Student: The target is an HPt domain-containing protein from Bdellovibrio bacteriovorus.

Target sequence: MNKLDFKEVLDRNFLGDWDLFKIVTDTFCDTVPGQLGDLKAAIASRQNKRIKETAHKLKGSVAHFHHLDPVTTAKSIEEQWQNPNYPEIEASFIRLNGEILTLMADLKTICSAK

Starting nanobody sequence: QVQLVESGGGLVQAGGSLRLSCAASGSTSSIYAMGWYRQAPGKQREVVATSFSVDNLVYADSVKGRFTISRDNDKNTVDLQMNNLKPEDTADYYCRAFNGGGGVPRPSYWGQGTQVTVSS

Computed backbone of the complex, before any changes:
Amino acid sequence: MNKLDFKEVLDRNFLGDWDLFKIVTDTFCDTVPGQLGDLKAAIASRQNKRIKETAHKLKGSVAHFHHLDPVTTAKSIEEQWQNPNYPEIEASFIRLNGEILTLMADLKTICSAK
Amino acid sequence: QVQLVESGGGLVQAGGSLRLSCAASGSTSSIYAMGWYRQAPGKQREVVATSFSVDNLVYADSVKGRFTISRDNDKNTVDLQMNNLKPEDTADYYCRAFNGGGGVPRPSYWGQGTQVTVSS
Repeated sequence: MNKLDFKEVLDRNFLGDWDLFKIVTDTFCDTVPGQLGDLKAAIASRQNKRIKETAHKLKGSVAHFHHLDPVTTAKSIEEQWQNPNYPEIEASFIRLNGEILTLMADLKTICSAK
Repeated sequence: QVQLVESGGGLVQAGGSLRLSCAASGSTSSIYAMGWYRQAPGKQREVVATSFSVDNLVYADSVKGRFTISRDNDKNTVDLQMNNLKPEDTADYYCRAFNGGGGVPRPSYWGQGTQVTVSS
């Protein structure tokens, strides 16, 4: 598991703009639980196009932070939409959910320390 | 090199609306994000809204529900629809483009600004 490199993320994706980083982080923490719920519901109902769309949105949301694990996991779910292996997608969702909870905790710690 | 040109500023009464536009020209293929900042007299410049993609938009709390950012990647423009304007929205508004190159720090580009005045 790769730890979040705060300085690299801030410098590369936010050009040292802490206020922008804070807004993006707050938006992520406020909205991504709903995005996870949408993906879970799409998987449970086996709505393949909706699985693609919700996984793609999650991938974009986590990409702000250069955290490779959740980006890779969301991409793997997205790519399977036309010929899905539902047990594998369900296992990948459980992994993605855990990776995102870890990322949110790391981001909250970083924002509290500032 | 990227050049940014803002337009659409002006004087408006409270409760009114304005639409700001920013057009990017030059080496625009490297731009990954575009957004709006503002600076009121005597205050520091602050972020208003940023578009990282057509569907990946963020807003400052003070403008949520009133302002809408939209981006057109074909025209290399970013617009800011400002509704229900308040006197505290009075500021110079600046367009910013974020270069998506590899190194750190990455260059960013600023427009010259467009003034918005909201009268009571």

Tutor: All structures and outcomes here are computed predictions, and none has been tested by experiment.

Student: Numbering each chain sequentially, what does V58Y do to the nanobody? Its V58, in CDR2, rests against the target's I23, V24 and T27.

Tutor: Predicted affinity is much lower, and the variant has no reliable placement on the target. Valine is compact and suits this largely nonpolar helix face, whereas tyrosine may be too bulky or have nowhere to put its hydroxyl.

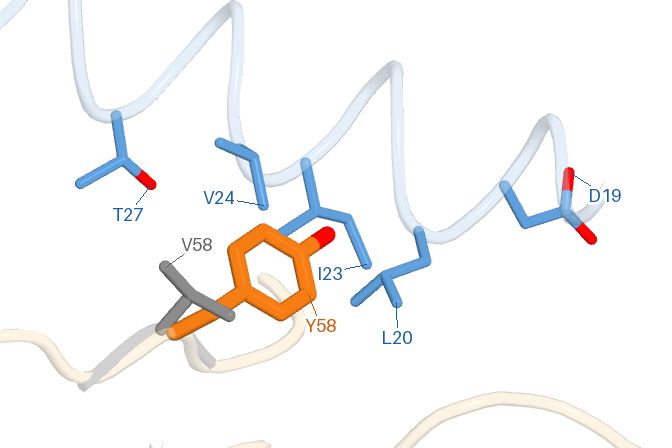
V58Y is overlaid on the earlier pose near the target's I23, V24 and T27, with the old side chain gray, the new one orange and target residues blue. Dashes in these pictures mark polar contacts in a single prediction; the description keeps to bonds found in a majority of the models.

Student: What about Y32M/V104G? Y32, in CDR1, hydrogen-bonds to the backbone of the target's N13, and V104, in CDR3, just grazes the target's R12.

Tutor: Computed binding goes down, and the pose becomes uncertain. Methionine lacks tyrosine's hydroxyl, so a lost hydrogen bond is a plausible cause, though V104G could contribute.

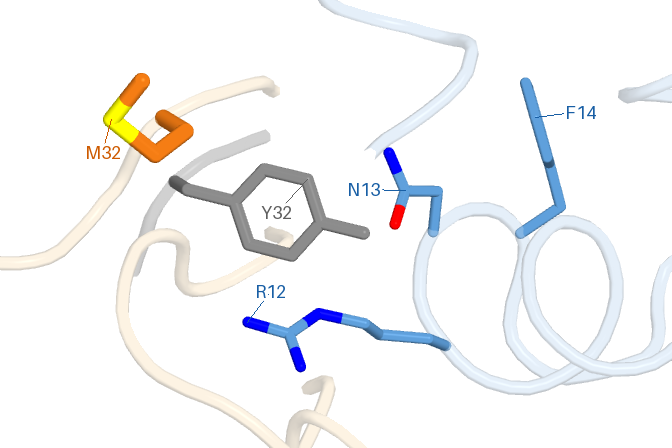
Y32M is shown with the target's R12, N13 and F14.

Student: And F52S/G102S? In CDR2, F52 lies against the target's V24 and H64, while G102 in CDR3 makes no lasting contact.

Tutor: The pair is predicted to weaken binding greatly, leaving no dependable pose. Small, polar serine probably cannot cover the surface that the phenyl ring does, but this variant doesn't separate the two mutations.

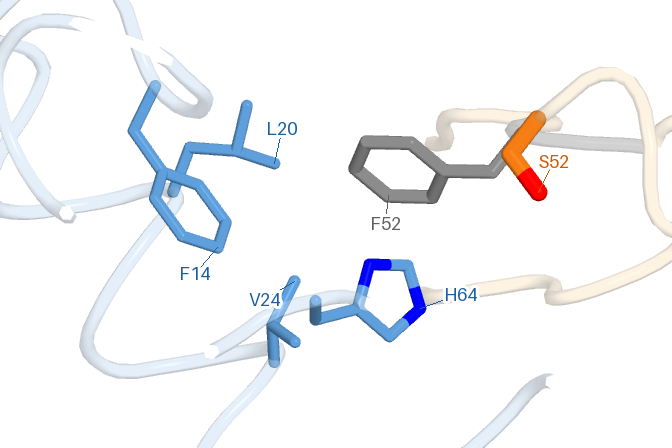
F52S is superimposed on the earlier pose beside the target's L20, V24 and H64.

Student: R106 in CDR3 touches the target's R12 and L15, which puts two positive charges close together. How does R106Y fare?

Tutor: It is inferior by the score, with no trustworthy binding arrangement. Removing a like charge sounds helpful, but arginine's long, flexible chain may fit here in a way that a rigid ring cannot.

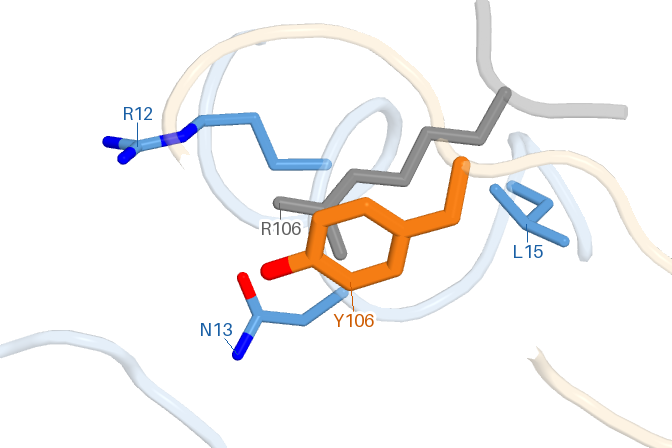
R106Y appears with the target's R12, N13 and L15.

Student: What if F52A alone replaces the ring that meets the target's V24 and H64?

Tutor: Computed binding drops sharply, and the nanobody finds no convincing position. This time the loss belongs to position 52. Alanine is nonpolar but tiny, which suggests that the site needs enough side chain to reach the target.

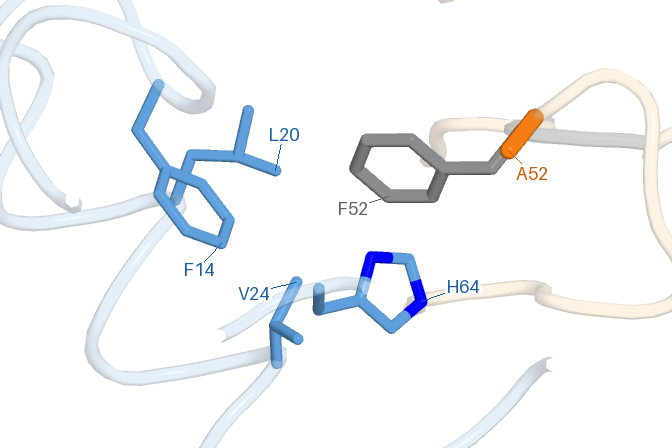
F52A is laid onto the earlier pose near the target's L20, V24 and H64.

Student: How about N56H/S108I? N56 in CDR2 hydrogen-bonds to the target's H64, and S108 in CDR3 brushes its L15.

Tutor: Predicted affinity is far lower, and the placement is unresolved. Histidine might not reproduce asparagine's hydrogen bond, or isoleucine might disturb CDR3. Either could account for it.

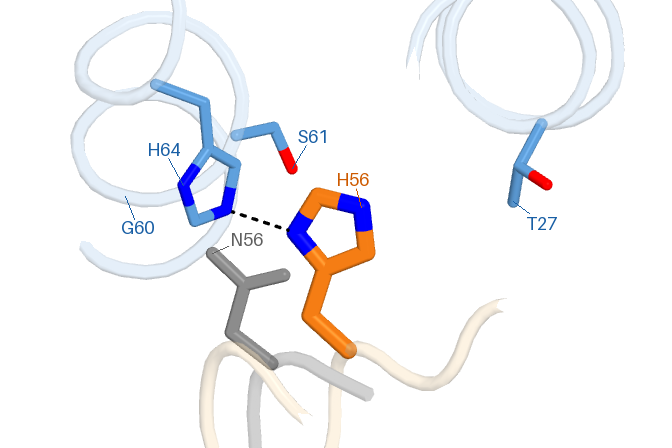
N56H is drawn with the target's T27, G60, S61 and H64.

Student: N56F/G102R also changes the hydrogen-bond partner of the target's H64, along with the glycine that has no stable contact. What happens?

Tutor: This variant is predicted to boost binding and becomes the best design so far. F56 lies against the target's V24, T27 and H64, while R102 only skims its H66. The nanobody's framework residue V47 gains contact with the target's L20, and R106 loses contact with L15. Broad packing by the ring may outweigh the lost hydrogen bond, although the credit belongs to the pair.

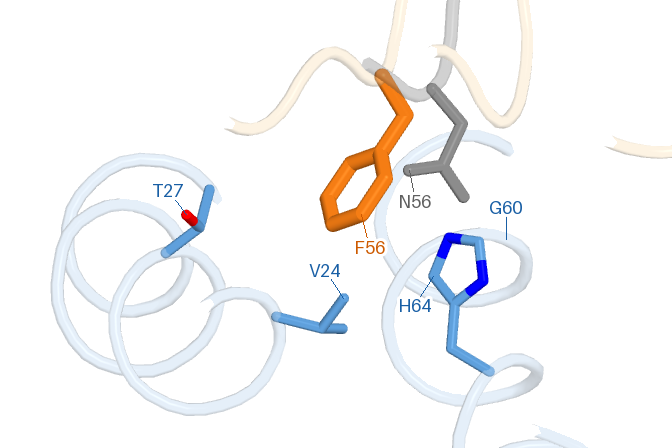
N56F is shown among the target's V24, T27, G60 and H64.

Student: With those two mutations kept, F52 touches the target's L20, V24 and H64. What does F52I do?

Tutor: It is predicted to diminish binding. I52 still meets V24 and H64, but both it and the nanobody's V47 lose L20. Isoleucine branches right next to the backbone, and that shape may suit the space poorly.

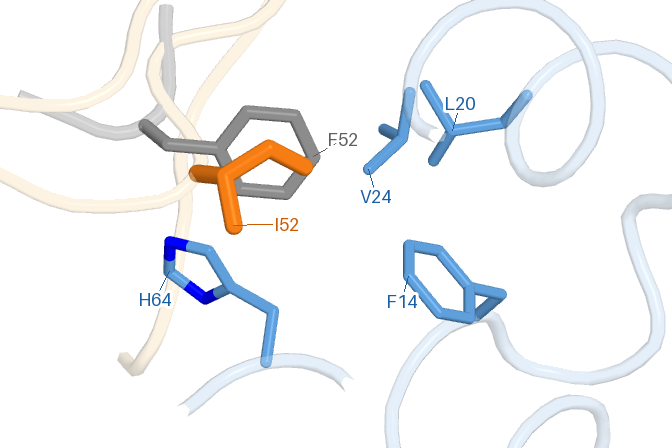
F52I is pictured with the target's L20, V24 and H64.

Student: And F52L/P105G? That replaces the same ring, plus a CDR3 proline with no persistent target contact.

Tutor: Computed binding goes up, making this the best design so far. L52 touches the target's V24 and H64, and G105 stays clear. The nanobody's P107 gains the target's L15, while V47 loses I23 and F56 loses V24. Leucine has the same partners as isoleucine, so those contacts don't explain the difference. Its branch sits farther out and may fit better, or glycine may let CDR3 settle differently.

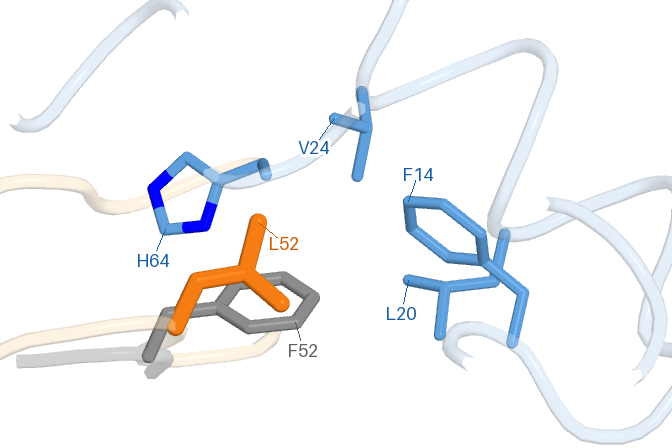
F52L sits beside the target's L20, V24 and H64.

Student: Carrying that pair forward, what about G100P? This CDR3 glycine has no regular contact with the target.

Tutor: Predicted affinity is lower. P100 reaches the target's N13 and F56 regains V24, but Y32 loses its hydrogen bond to the N13 backbone and P107 loses L15. Proline restricts the backbone, so it may reshape the loop at the expense of more useful interactions.

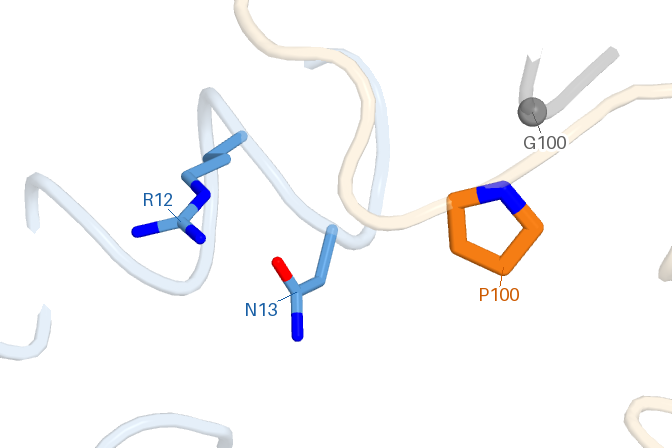
G100P is shown near the target's R12 and N13, with the old binder laid onto the new pose.

Student: P107 in CDR3 leans on the target's L15. What follows from P107G?

Tutor: Computed binding is essentially unchanged, so the best design so far keeps its proline. G107 makes only faint contact with L15, suggesting that neither proline's rigidity nor its packing there matters much.

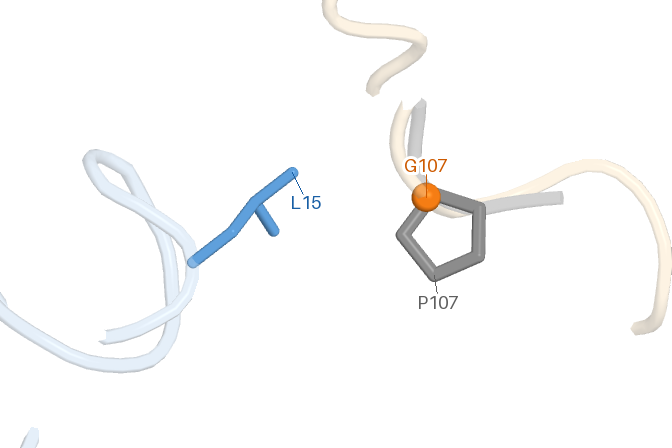
P107G is drawn next to the target's L15.

Student: What about F56L/R102E? F56 now touches the target's T27, F28, S61 and H64, and R102 sits near the positive charge of its R12.

Tutor: The variant is far inferior by the score and has no credible pose. Glutamate might be expected to complement R12, but any such benefit is not enough. Leucine may cover too little of the patch under the ring, though the charge reversal could also be responsible.

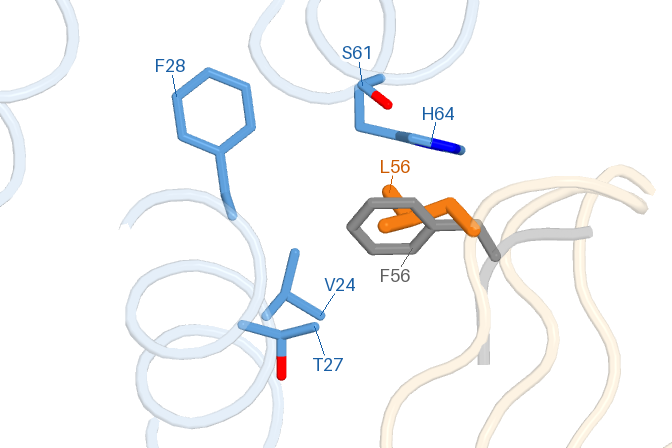
F56L appears with the target's T27, F28, S61 and H64.

Student: And T50P/F56W? T50 in CDR2 contacts the target's L20, and F56 covers that same patch from T27 to H64.

Tutor: Together they are predicted to weaken binding severely, and no reliable complex emerges. Proline removes a backbone hydrogen-bond donor and may distort the strand leading into the loop, while tryptophan may be oversized. Their effects can't be told apart.

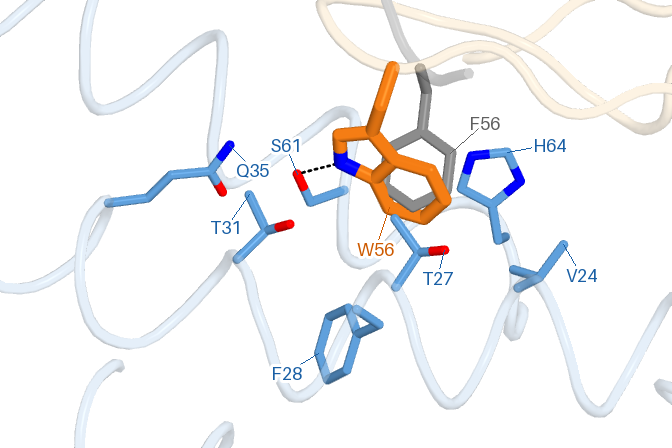
F56W is shown with target residues including T27, F28, S61 and H64.

Student: S108 has only glancing contact with the target's L15. How does S108F do?

Tutor: Computed binding goes down steeply. F108 does press against L15, F56 regains V24, and R102 touches R12. However, Y32 trades its hydrogen bond to the target's N13 for simple contact, and V47 loses the target's D19 and L20. The large ring seems to gain its local contact by shifting the rest of the interface.

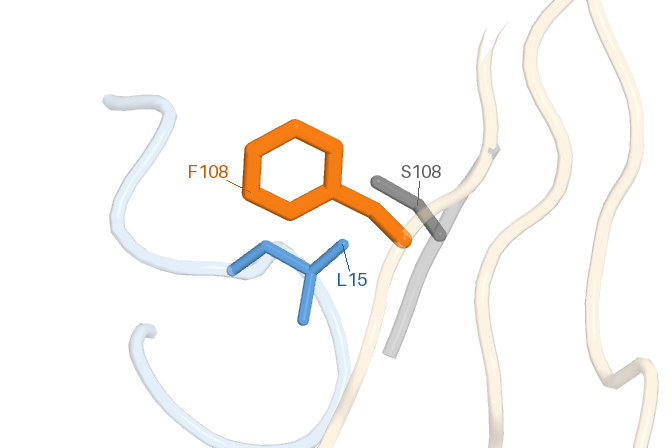
S108F is pictured beside the target's L15.

Student: What does P107I do to the proline resting on the target's L15?

Tutor: It is predicted to strengthen binding and gives the best design so far. I107 itself only brushes L15, but neighbouring R106 gains a hydrogen bond to the target's N13. The benefit may be indirect, with isoleucine favoring a loop shape that positions R106, something glycine apparently doesn't do.

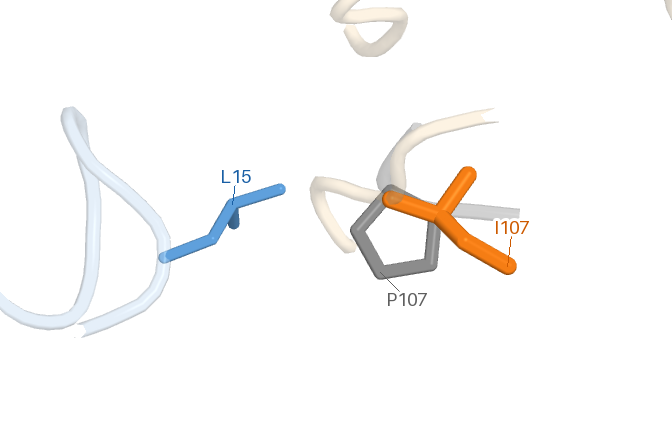
P107I is shown next to the target's L15.

Student: From that design, what about V58F/I107W? V58 still meets the target's I23, V24 and T27, and I107 lightly touches L15.

Tutor: Predicted affinity is lower. F58 keeps V24 and T27 but not I23, and W107 still only grazes L15. F56 loses the target's T27 and F28 and picks up G60, while R106 comes near the like charge of R12. A ring at 58 may crowd F56, which would agree with V58Y, but tryptophan's share is unknown.

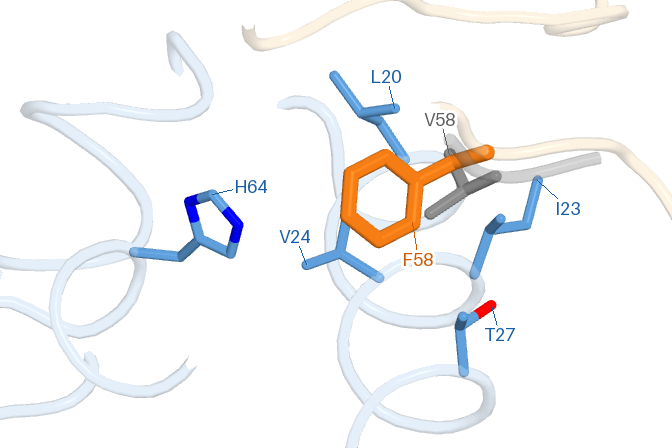
V58F is drawn with the target's I23, V24, T27 and H64.

Student: Which design is best overall?

Tutor: The one carrying F52L/N56F/G102R/P105G/P107I. Its predicted affinity is much higher than that of the starting nanobody, and its modelled interface is moderately confident.

Final sequence: QVQLVESGGGLVQAGGSLRLSCAASGSTSSIYAMGWYRQAPGKQREVVATSLSVDFLVYADSVKGRFTISRDNDKNTVDLQMNNLKPEDTADYYCRAFNGGRGVGRISYWGQGTQVTVSS

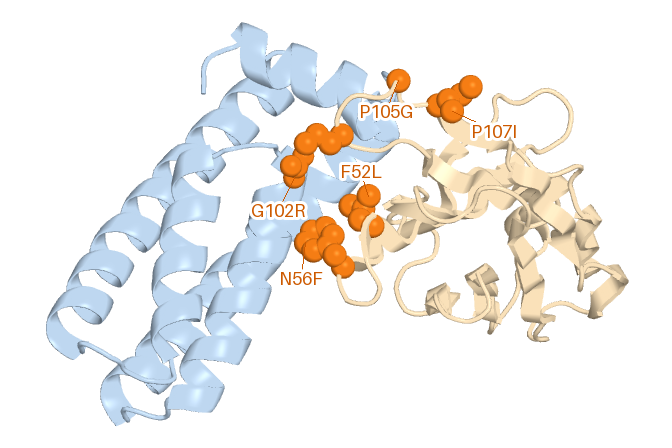
The whole final complex has the target in pale blue and the binder in pale orange, with side chains that differ from the start as orange spheres.

Student: So what does this target want from a binder?

Tutor: The predictions favor well-fitted, mostly nonpolar side chains on its helical surface. That means compact V58 against the target's I23, V24 and T27, L52 against V24 and H64, and aromatic F56 across T27, F28, S61 and H64, although L52 and F56 each arrive with a second mutation. The nanobody's V47, T50 and F98 gather around the target's L20, with F98 also covering L15.

Polar partners complete the modelled interface. The nanobody's Y37 hydrogen-bonds to the target's D17 and R96 forms a salt bridge with it, though neither is varied here. Y32 and R106 hydrogen-bond to the target's N13, and isoleucine at 107 may help hold R106 in place.

The predictions disfavor small residues or isoleucine at 52, rings at 58, proline at 100, tyrosine at 106 and phenylalanine at 108. They also suggest avoiding a new contact when it costs established ones, especially Y32's hydrogen bond to the target's N13 backbone.